Supplementary Note: Sequential mutations in a nanobody modelled against a helix-hairpin-helix protein

The starting design is a nanobody of 114 residues, modelled against a helix-hairpin-helix domain-containing protein from an Alphaproteobacteria bacterium. The structures are computed models, and the direction of every binding change is likewise a computational prediction that no measurement has confirmed. Residues are numbered sequentially along each chain shown, so nanobody positions may differ from standard antibody schemes.

Target: MNVGRVILFSLALGAAGLPQWAAAAPAQTATKKIVDINSASESDLEQLQGIGPMMAKKIIQGRPYKGRDELVRRKIIPASAYGPIKDHVIARHST

Starting design: QVQLVESGGGLVQAGGSLRLSCAASGSLSSDHIMGWYRQAPGKQRELVAAISYSGLTYYADSVKGRFTLSRDNAKNTVYLQMNSLKPEDTAVYYCNVEDEPDYWGQGTQVTVSS

This is the structural model for those sequences.
């Protein structure tokens, strides 16, 4: 007679495989994108290292910027927060 | 002192392609960002695309999918490949280096005829 021990490999662990591919997908979040401090959304600003909701709001409130260095020169953010993001931001010039 | 030399502009029919180049001479910081602005007659100058030394990029919505910015760090040169050109892309294109201070090219004319 056939012994249908199908129960042993039932779906109990099948979900483990799916989350592993989903975890690999976050590696695609290593973005190669520069953020424009004159137009970016609050949520995009919060993607910058060390920029939380309070700093993001201060950046928005201080617009427009003529250069990214104004973030420090105008005391919008501390100098310690600027160094890590300096090459991840631009101040889009408009005439 | 940094000098910028732009080339590759010209006249092209709609749907055509051009490649602009901008070579920077002199010393640049490792934090500099190179890119392209454009200004059409009677319009404000707009940022088209920018690229950091490490390869981070920005594209204006009006050019996404049509323009590609790349860089050759050994030559401090950036290239703007412009495909599927439209008459509205007609402008003077300016190379820009955002550093401290900023540096600007003299501009190269791009004309897209219909």
């Amino acid at each position: 007679m056939n012994v249908g021990r199908v129960i042993l490999f039932s779906l109990a662990l099948g979900a483990a495989g799916l989350p592993q591919w989903a975890a690999a997908a976050p590696a695609q979040t290593a973005t190669k994108k520069i953020v424009d401090i004159n137009s970016a959304s609050e949520s995009d600003l919060e993607q910058l290292q060390g920029i939380g909701p309070m700093m993001a709001k201060k950046i928005i409130q201080g617009r427009p910027y003529k250069g990214r260095d104004e973030l420090v020169r105008r005391k919008i953010i501390p100098a310690s927060a600027y160094g890590p993001i300096k090459d991840h931001v631009i101040a889009r010039h408009s005439t | 002192q940094v000098q910028l030399v732009e080339s590759g502009g010209g006249l092209v029919q709609a749907g055509g392609s051009l490649r602009l180049s901008c070579a920077a001479s002199g010393s640049l910081s490792s934090d500099h960002i190179m890119g392209w602005y454009r200004q059409a007659p009677g319009k404000q100058r707009e940022l088209v695309a920018a690229i950091s030394y490490s390869g981070l990029t920005y594209y204006a919505d009006s050019v996404k999918g049509r323009f590609t910015l790349s860089r050759d760090n050994a030559k401090n040169t950036v290239y703007l490949q412009m495909n599927s050109l439209k008459p509205e892309d007609t402008a003077v294109y300016y190379c820009n280096v955002e550093d401290e201070p900023d540096y600007w090219g003299q501009g190269t004319q791009v004309t897209v005829s219909s």

In the starting model, the nanobody sits against three parts of the target: the K32–I34 loop, helix residues R68 and K86, and the tail from D87 to T95. From CDR1, D31 forms a salt bridge with K86 and a backbone hydrogen bond to R68, but lies near the like-charged D87; I33 rests against I34 and I90. In CDR2, L56 covers K32, I34 and H88, T57 pairs backbone to backbone with K32 and I34, and Y58 meets I90. In CDR3, E98 touches R68, E100 forms a salt bridge with K86, and D102 hydrogen-bonds to H93. Framework residues Y37, Q44, R45, L47 and W104 line the target's tail. Each mutant below is compared with the reference, the best design so far.

1. The first mutant, G55A in CDR2, is computed to be neutral, and the reference is unchanged. G55 has no steady contact with the target, and the position of A55 is not settled in the model. An added methyl group probably matters little where nothing on the target is close.

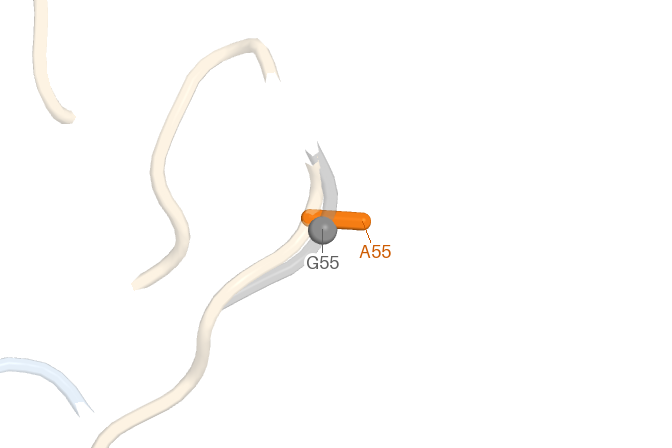
Close-up of G55A, with the old side chain in gray and the new one in orange; no target residue (blue) is close enough to be drawn. Dashes in these pictures mark polar contacts in a single prediction; the text follows the consensus of the predictions, so the two can differ.

2. D31H, in CDR1, is also predicted to leave binding about the same, so the reference stays. D31 pairs with K86 but sits near D87; H31 has no reliably modelled placement. Losing the attraction to K86 may be offset by losing the repulsion from D87.

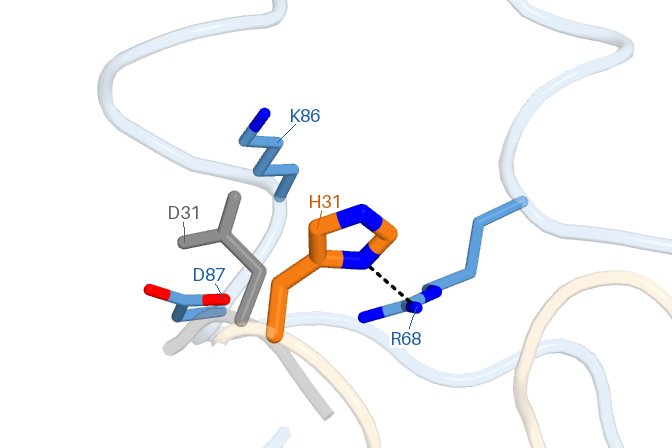
Close-up of D31H with target residues R68, K86 and D87.

3. The double mutant D31S/E98D outperforms the reference in silico and replaces it. S31 keeps the backbone hydrogen bond to R68 and the contact with K86, but gives up the salt bridge and the nearby like charge of D87. In CDR3, E98 only rests against R68, whereas D98 adds a salt bridge and a backbone hydrogen bond to it. I33 also reaches R68, while E100 loses its salt bridge with K86. The firmer hold on R68 may help, but the two mutations cannot be credited separately.

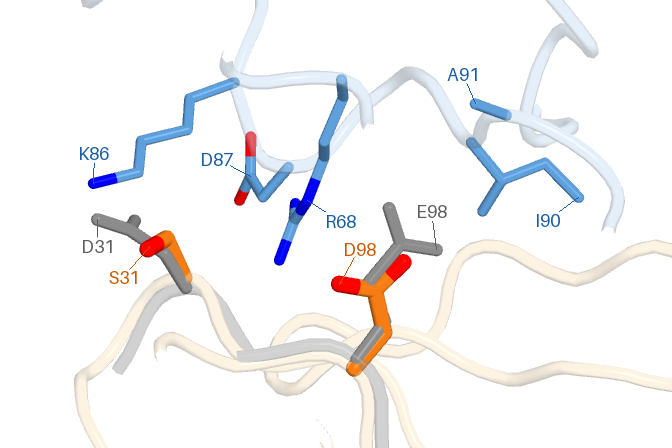
Close-up of D31S/E98D with target residues R68, K86, D87, I90 and A91.

4. D102E, late in CDR3, is predicted to improve binding and is carried forward. In this reference D102 only grazes H93; E102 hydrogen-bonds to it and lies against it. The likely reason is reach, since glutamate carries the same acidic group on a longer side chain.

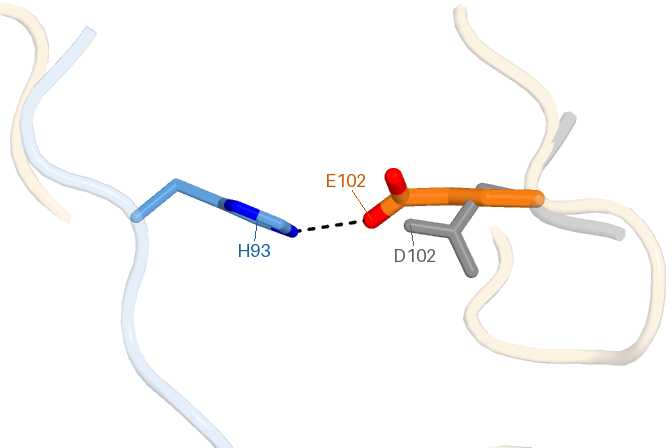
Close-up of D102E with target residue H93.

5. Y58F, in CDR2, underperforms the reference in silico and is dropped. Y58 lightly touches I34, D36 and R92, whereas F58 settles against I90 as L47 loses its own contact there. One hydrophobic contact is exchanged for another, so the contacts give no clear reason for the decline.

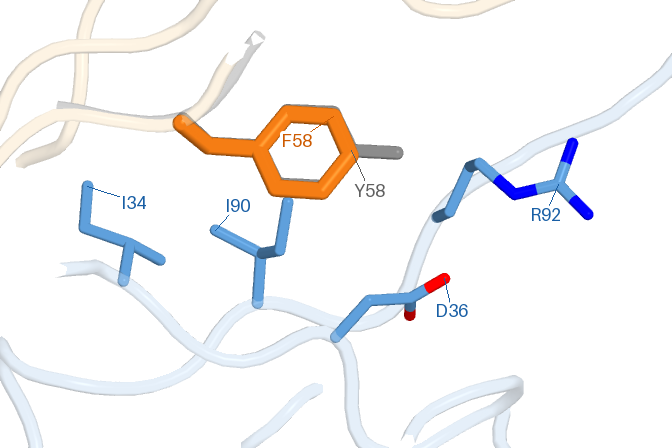
Close-up of Y58F with target residues I34, D36, I90 and R92.

6. L56I, in CDR2, is computed to be strongly unfavorable, and the reference stands. L56 covers K32, I34 and H88; I56 touches all three and K33 as well. The contact list therefore does not explain the large loss. Isoleucine branches closer to the backbone, so a poorer fit of shape is possible.

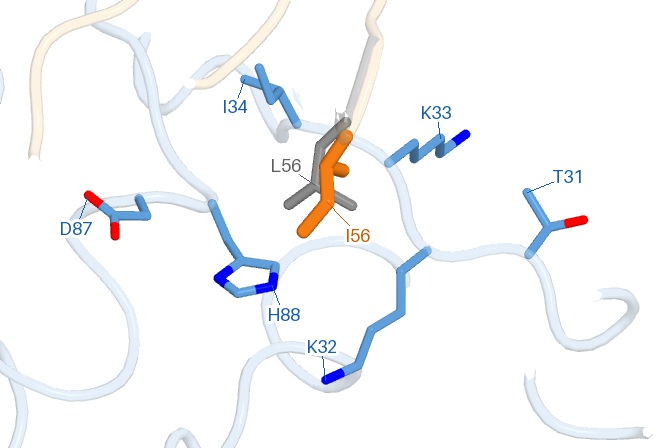
Close-up of L56I with target residues T31, K32, K33, I34, D87 and H88.

7. E102T is predicted to impair binding and is not kept. E102 hydrogen-bonds to H93 and lies against it, while T102 merely brushes it. Threonine is shorter and uncharged, which plausibly explains the weaker engagement.

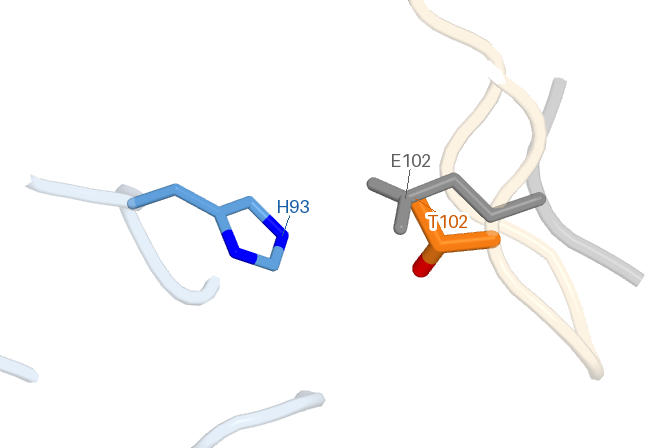
Close-up of E102T with target residue H93.

8. H32S, in CDR1, is predicted to strengthen binding and becomes part of the reference. Both H32 and S32 make only slight contact with R68, and the larger change is in CDR3: E100 gains salt bridges with R68 and K86 and a hydrogen bond to Y82. L47 loses I90. The smaller serine may leave E100 more room near R68.

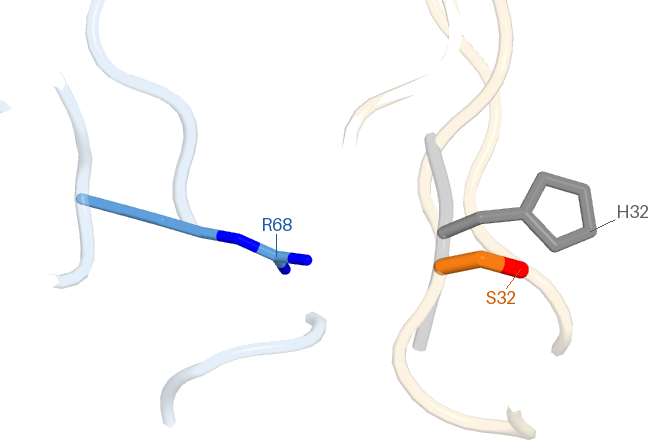
Close-up of H32S with target residue R68.

9. S52K, in CDR2, is computed to be highly unfavorable, leaving the reference in place. S52 rests against I34, but K52 has no dependable position in the model. A long, charged side chain probably suits this spot beside a hydrophobic residue poorly.

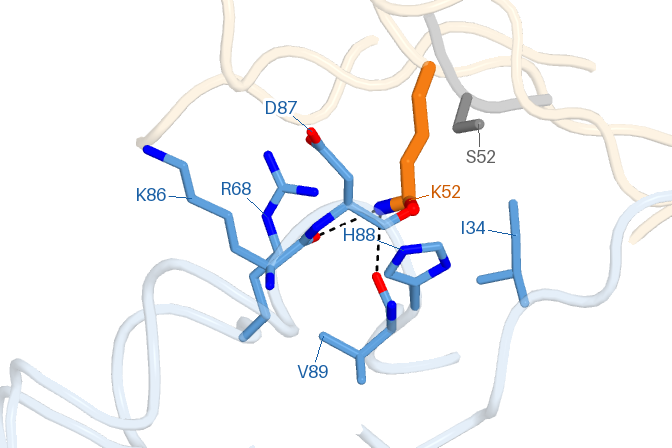
Close-up of S52K with target residues I34, R68, K86, D87, H88 and V89.

10. The double mutant D98Y/E102D falls far below the reference in predicted binding and is discarded. Y98 replaces the salt bridge to R68 with side-chain hydrogen bonds to the backbones of R68 and A91, and also lies against R68 and I90. D102 loses steady contact with H93. Elsewhere, D99 gains a salt bridge with R68, but I33 leaves R68, Y58 leaves I90, and K64 comes near the like-charged K33. Lost acidic contacts may underlie the decline, though the two mutations are not separated.

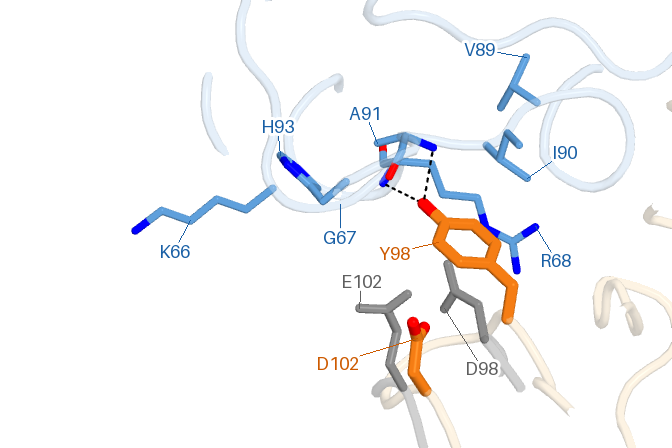
Close-up of D98Y/E102D with target residues K66, G67, R68, V89, I90, A91 and H93.

11. A50K, at the start of CDR2, is predicted to weaken binding and is rejected. A50 lightly touches I34, and K50 does little more, grazing I34 and I90. Around it, T57 loses its backbone pairing with I34, I33 its contact with R68, and Y58 its contact with I90, although S31 and I33 now meet D87. The bulk of lysine may disturb its neighbors.

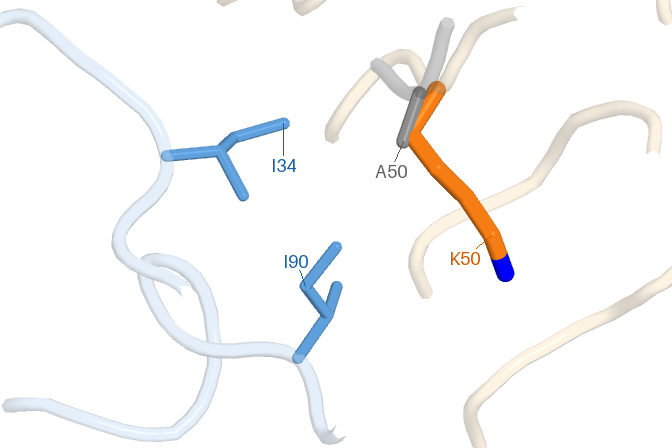
Close-up of A50K with target residues I34 and I90.

12. S32A makes no appreciable difference in silico, and the reference keeps S32. Either residue only skims R68, while I33 gains contact with D87. The serine hydroxyl therefore seems dispensable.

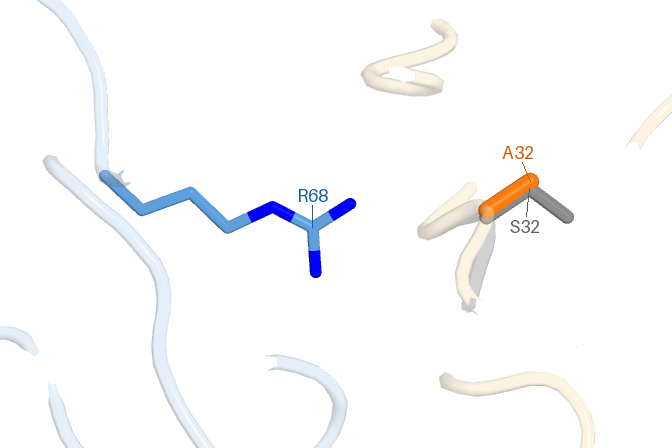
Close-up of S32A with target residue R68.

13. L56V underperforms the reference in silico and is set aside. L56 covers K32 and H88; V56 meets K33, I34 and H88 but no longer K32. I33 gains D87, while Q44 loses T95. Valine is smaller than leucine and may fill this site less well.

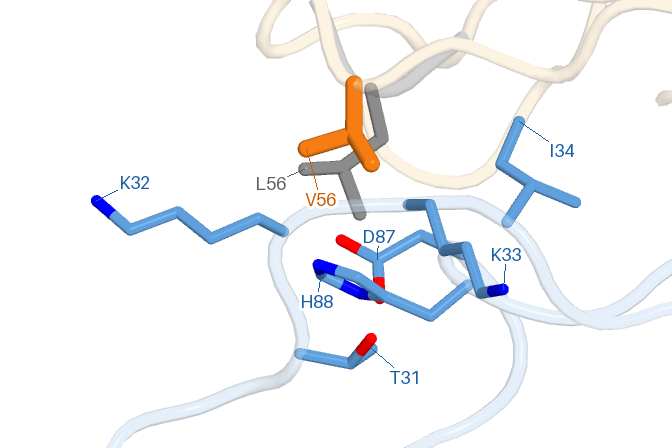
Close-up of L56V with target residues T31, K32, K33, I34, D87 and H88.

14. E100N, in CDR3, is computed to be unfavorable and goes no further. E100 forms salt bridges with R68 and K86, hydrogen-bonds to Y82 and tolerates the like charge of D69. N100 retains only contact with D69. Loss of the negative charge between two basic residues is the probable cause.

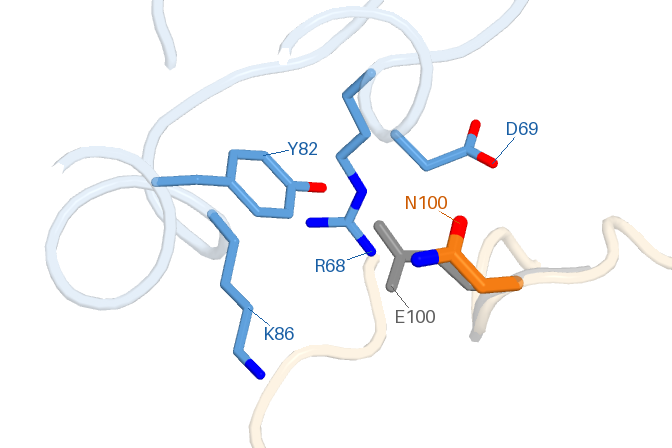
Close-up of E100N with target residues R68, D69, Y82 and K86.

15. S32D is predicted to impair binding severely, so S32 remains. D32, like S32, barely meets R68, yet E100 loses its salt bridge with R68 and its hydrogen bond to Y82, and Y58 loses I90. A second acid here may compete with E100 for R68.

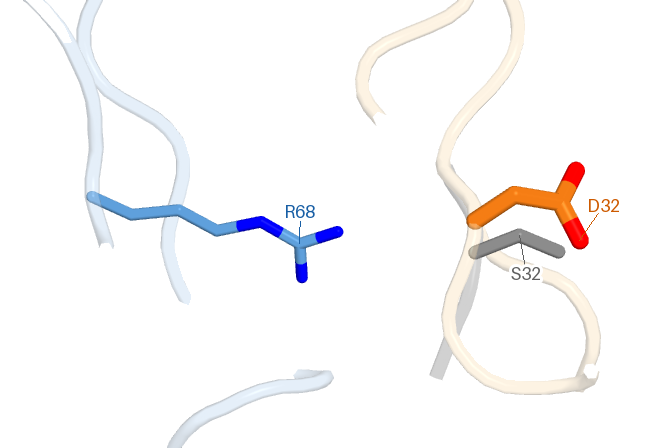
Close-up of S32D with target residue R68.

16. Y58L is computed to be favorable and enters the reference. Y58 lies against I90 and hydrogen-bonds to R92; L58 keeps I90 and gives up R92. A flexible aliphatic side chain may suit I90 better than an aromatic ring, enough to outweigh the lost hydrogen bond.

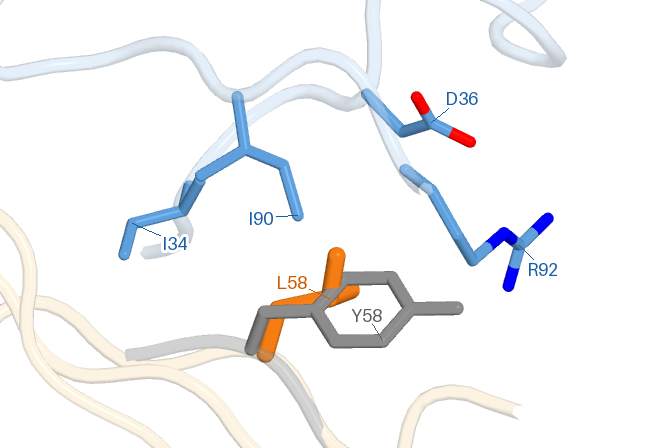
Close-up of Y58L with target residues I34, D36, I90 and R92.

17. D98W is predicted to weaken binding greatly and is refused. D98 holds R68 through a salt bridge and a backbone hydrogen bond; W98 loses both and turns to I90. L58 shifts from I90 to I34, and E102 no longer lies against H93, while S31 gains a hydrogen bond to R68 and contact with D87. A large, uncharged ring appears a poor substitute for an acid beside R68.

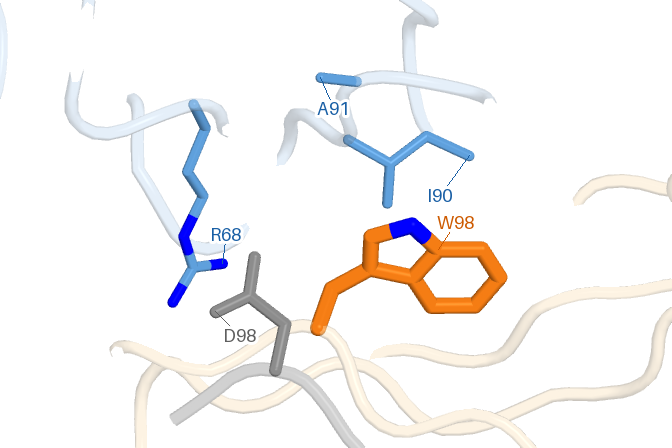
Close-up of D98W with target residues R68, I90 and A91.

18. D99G, in CDR3, underperforms the reference by a wide margin in silico, and the reference holds. Both D99 and G99 scarcely touch R68, but E100 loses its salt bridge with R68 and all contact with Y82. Glycine's flexibility may let the loop drift and misplace E100.

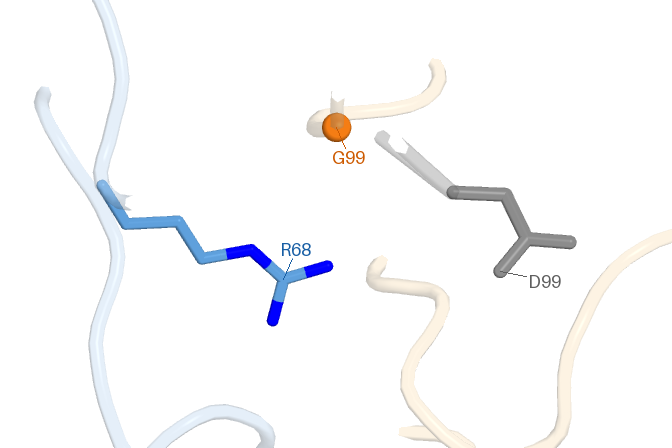
Close-up of D99G with target residue R68.

The best design overall is the mutant from paragraph 16, which carries D31S/H32S/Y58L/E98D/D102E and is predicted to bind far better than the starting design.

Final design: QVQLVESGGGLVQAGGSLRLSCAASGSLSSSSIMGWYRQAPGKQRELVAAISYSGLTLYADSVKGRFTLSRDNAKNTVYLQMNSLKPEDTAVYYCNVDDEPEYWGQGTQVTVSS

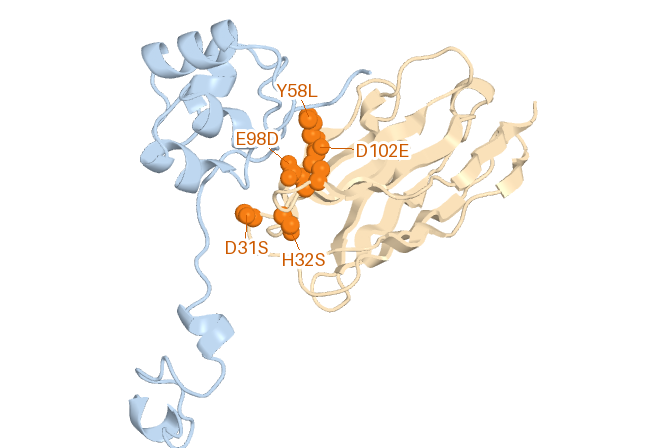
The whole final complex, with the target in pale blue, the binder in pale orange and the side chains that differ from the start as orange spheres.

Taken together, the predictions favor a binder that sets acids against the target's basic and histidine residues. Position 100 wants glutamate to engage R68, K86 and Y82. Position 98 favors aspartate facing R68 over a large aromatic, although the gain from E98D came together with D31S. Position 102 favors glutamate, long enough to reach H93. Acids do not help everywhere: position 32 prefers a small, uncharged residue, and position 31 tolerates loss of its acid. In CDR2, position 56 wants leucine rather than isoleucine or valine, and position 58 favors leucine against I90 over either aromatic tried. Lysine is best avoided at positions 50 and 52, as is glycine at 99, even though D99 itself makes little contact. I33, Y37, T57 and W104 also contribute modelled contacts, but no mutation tests them here.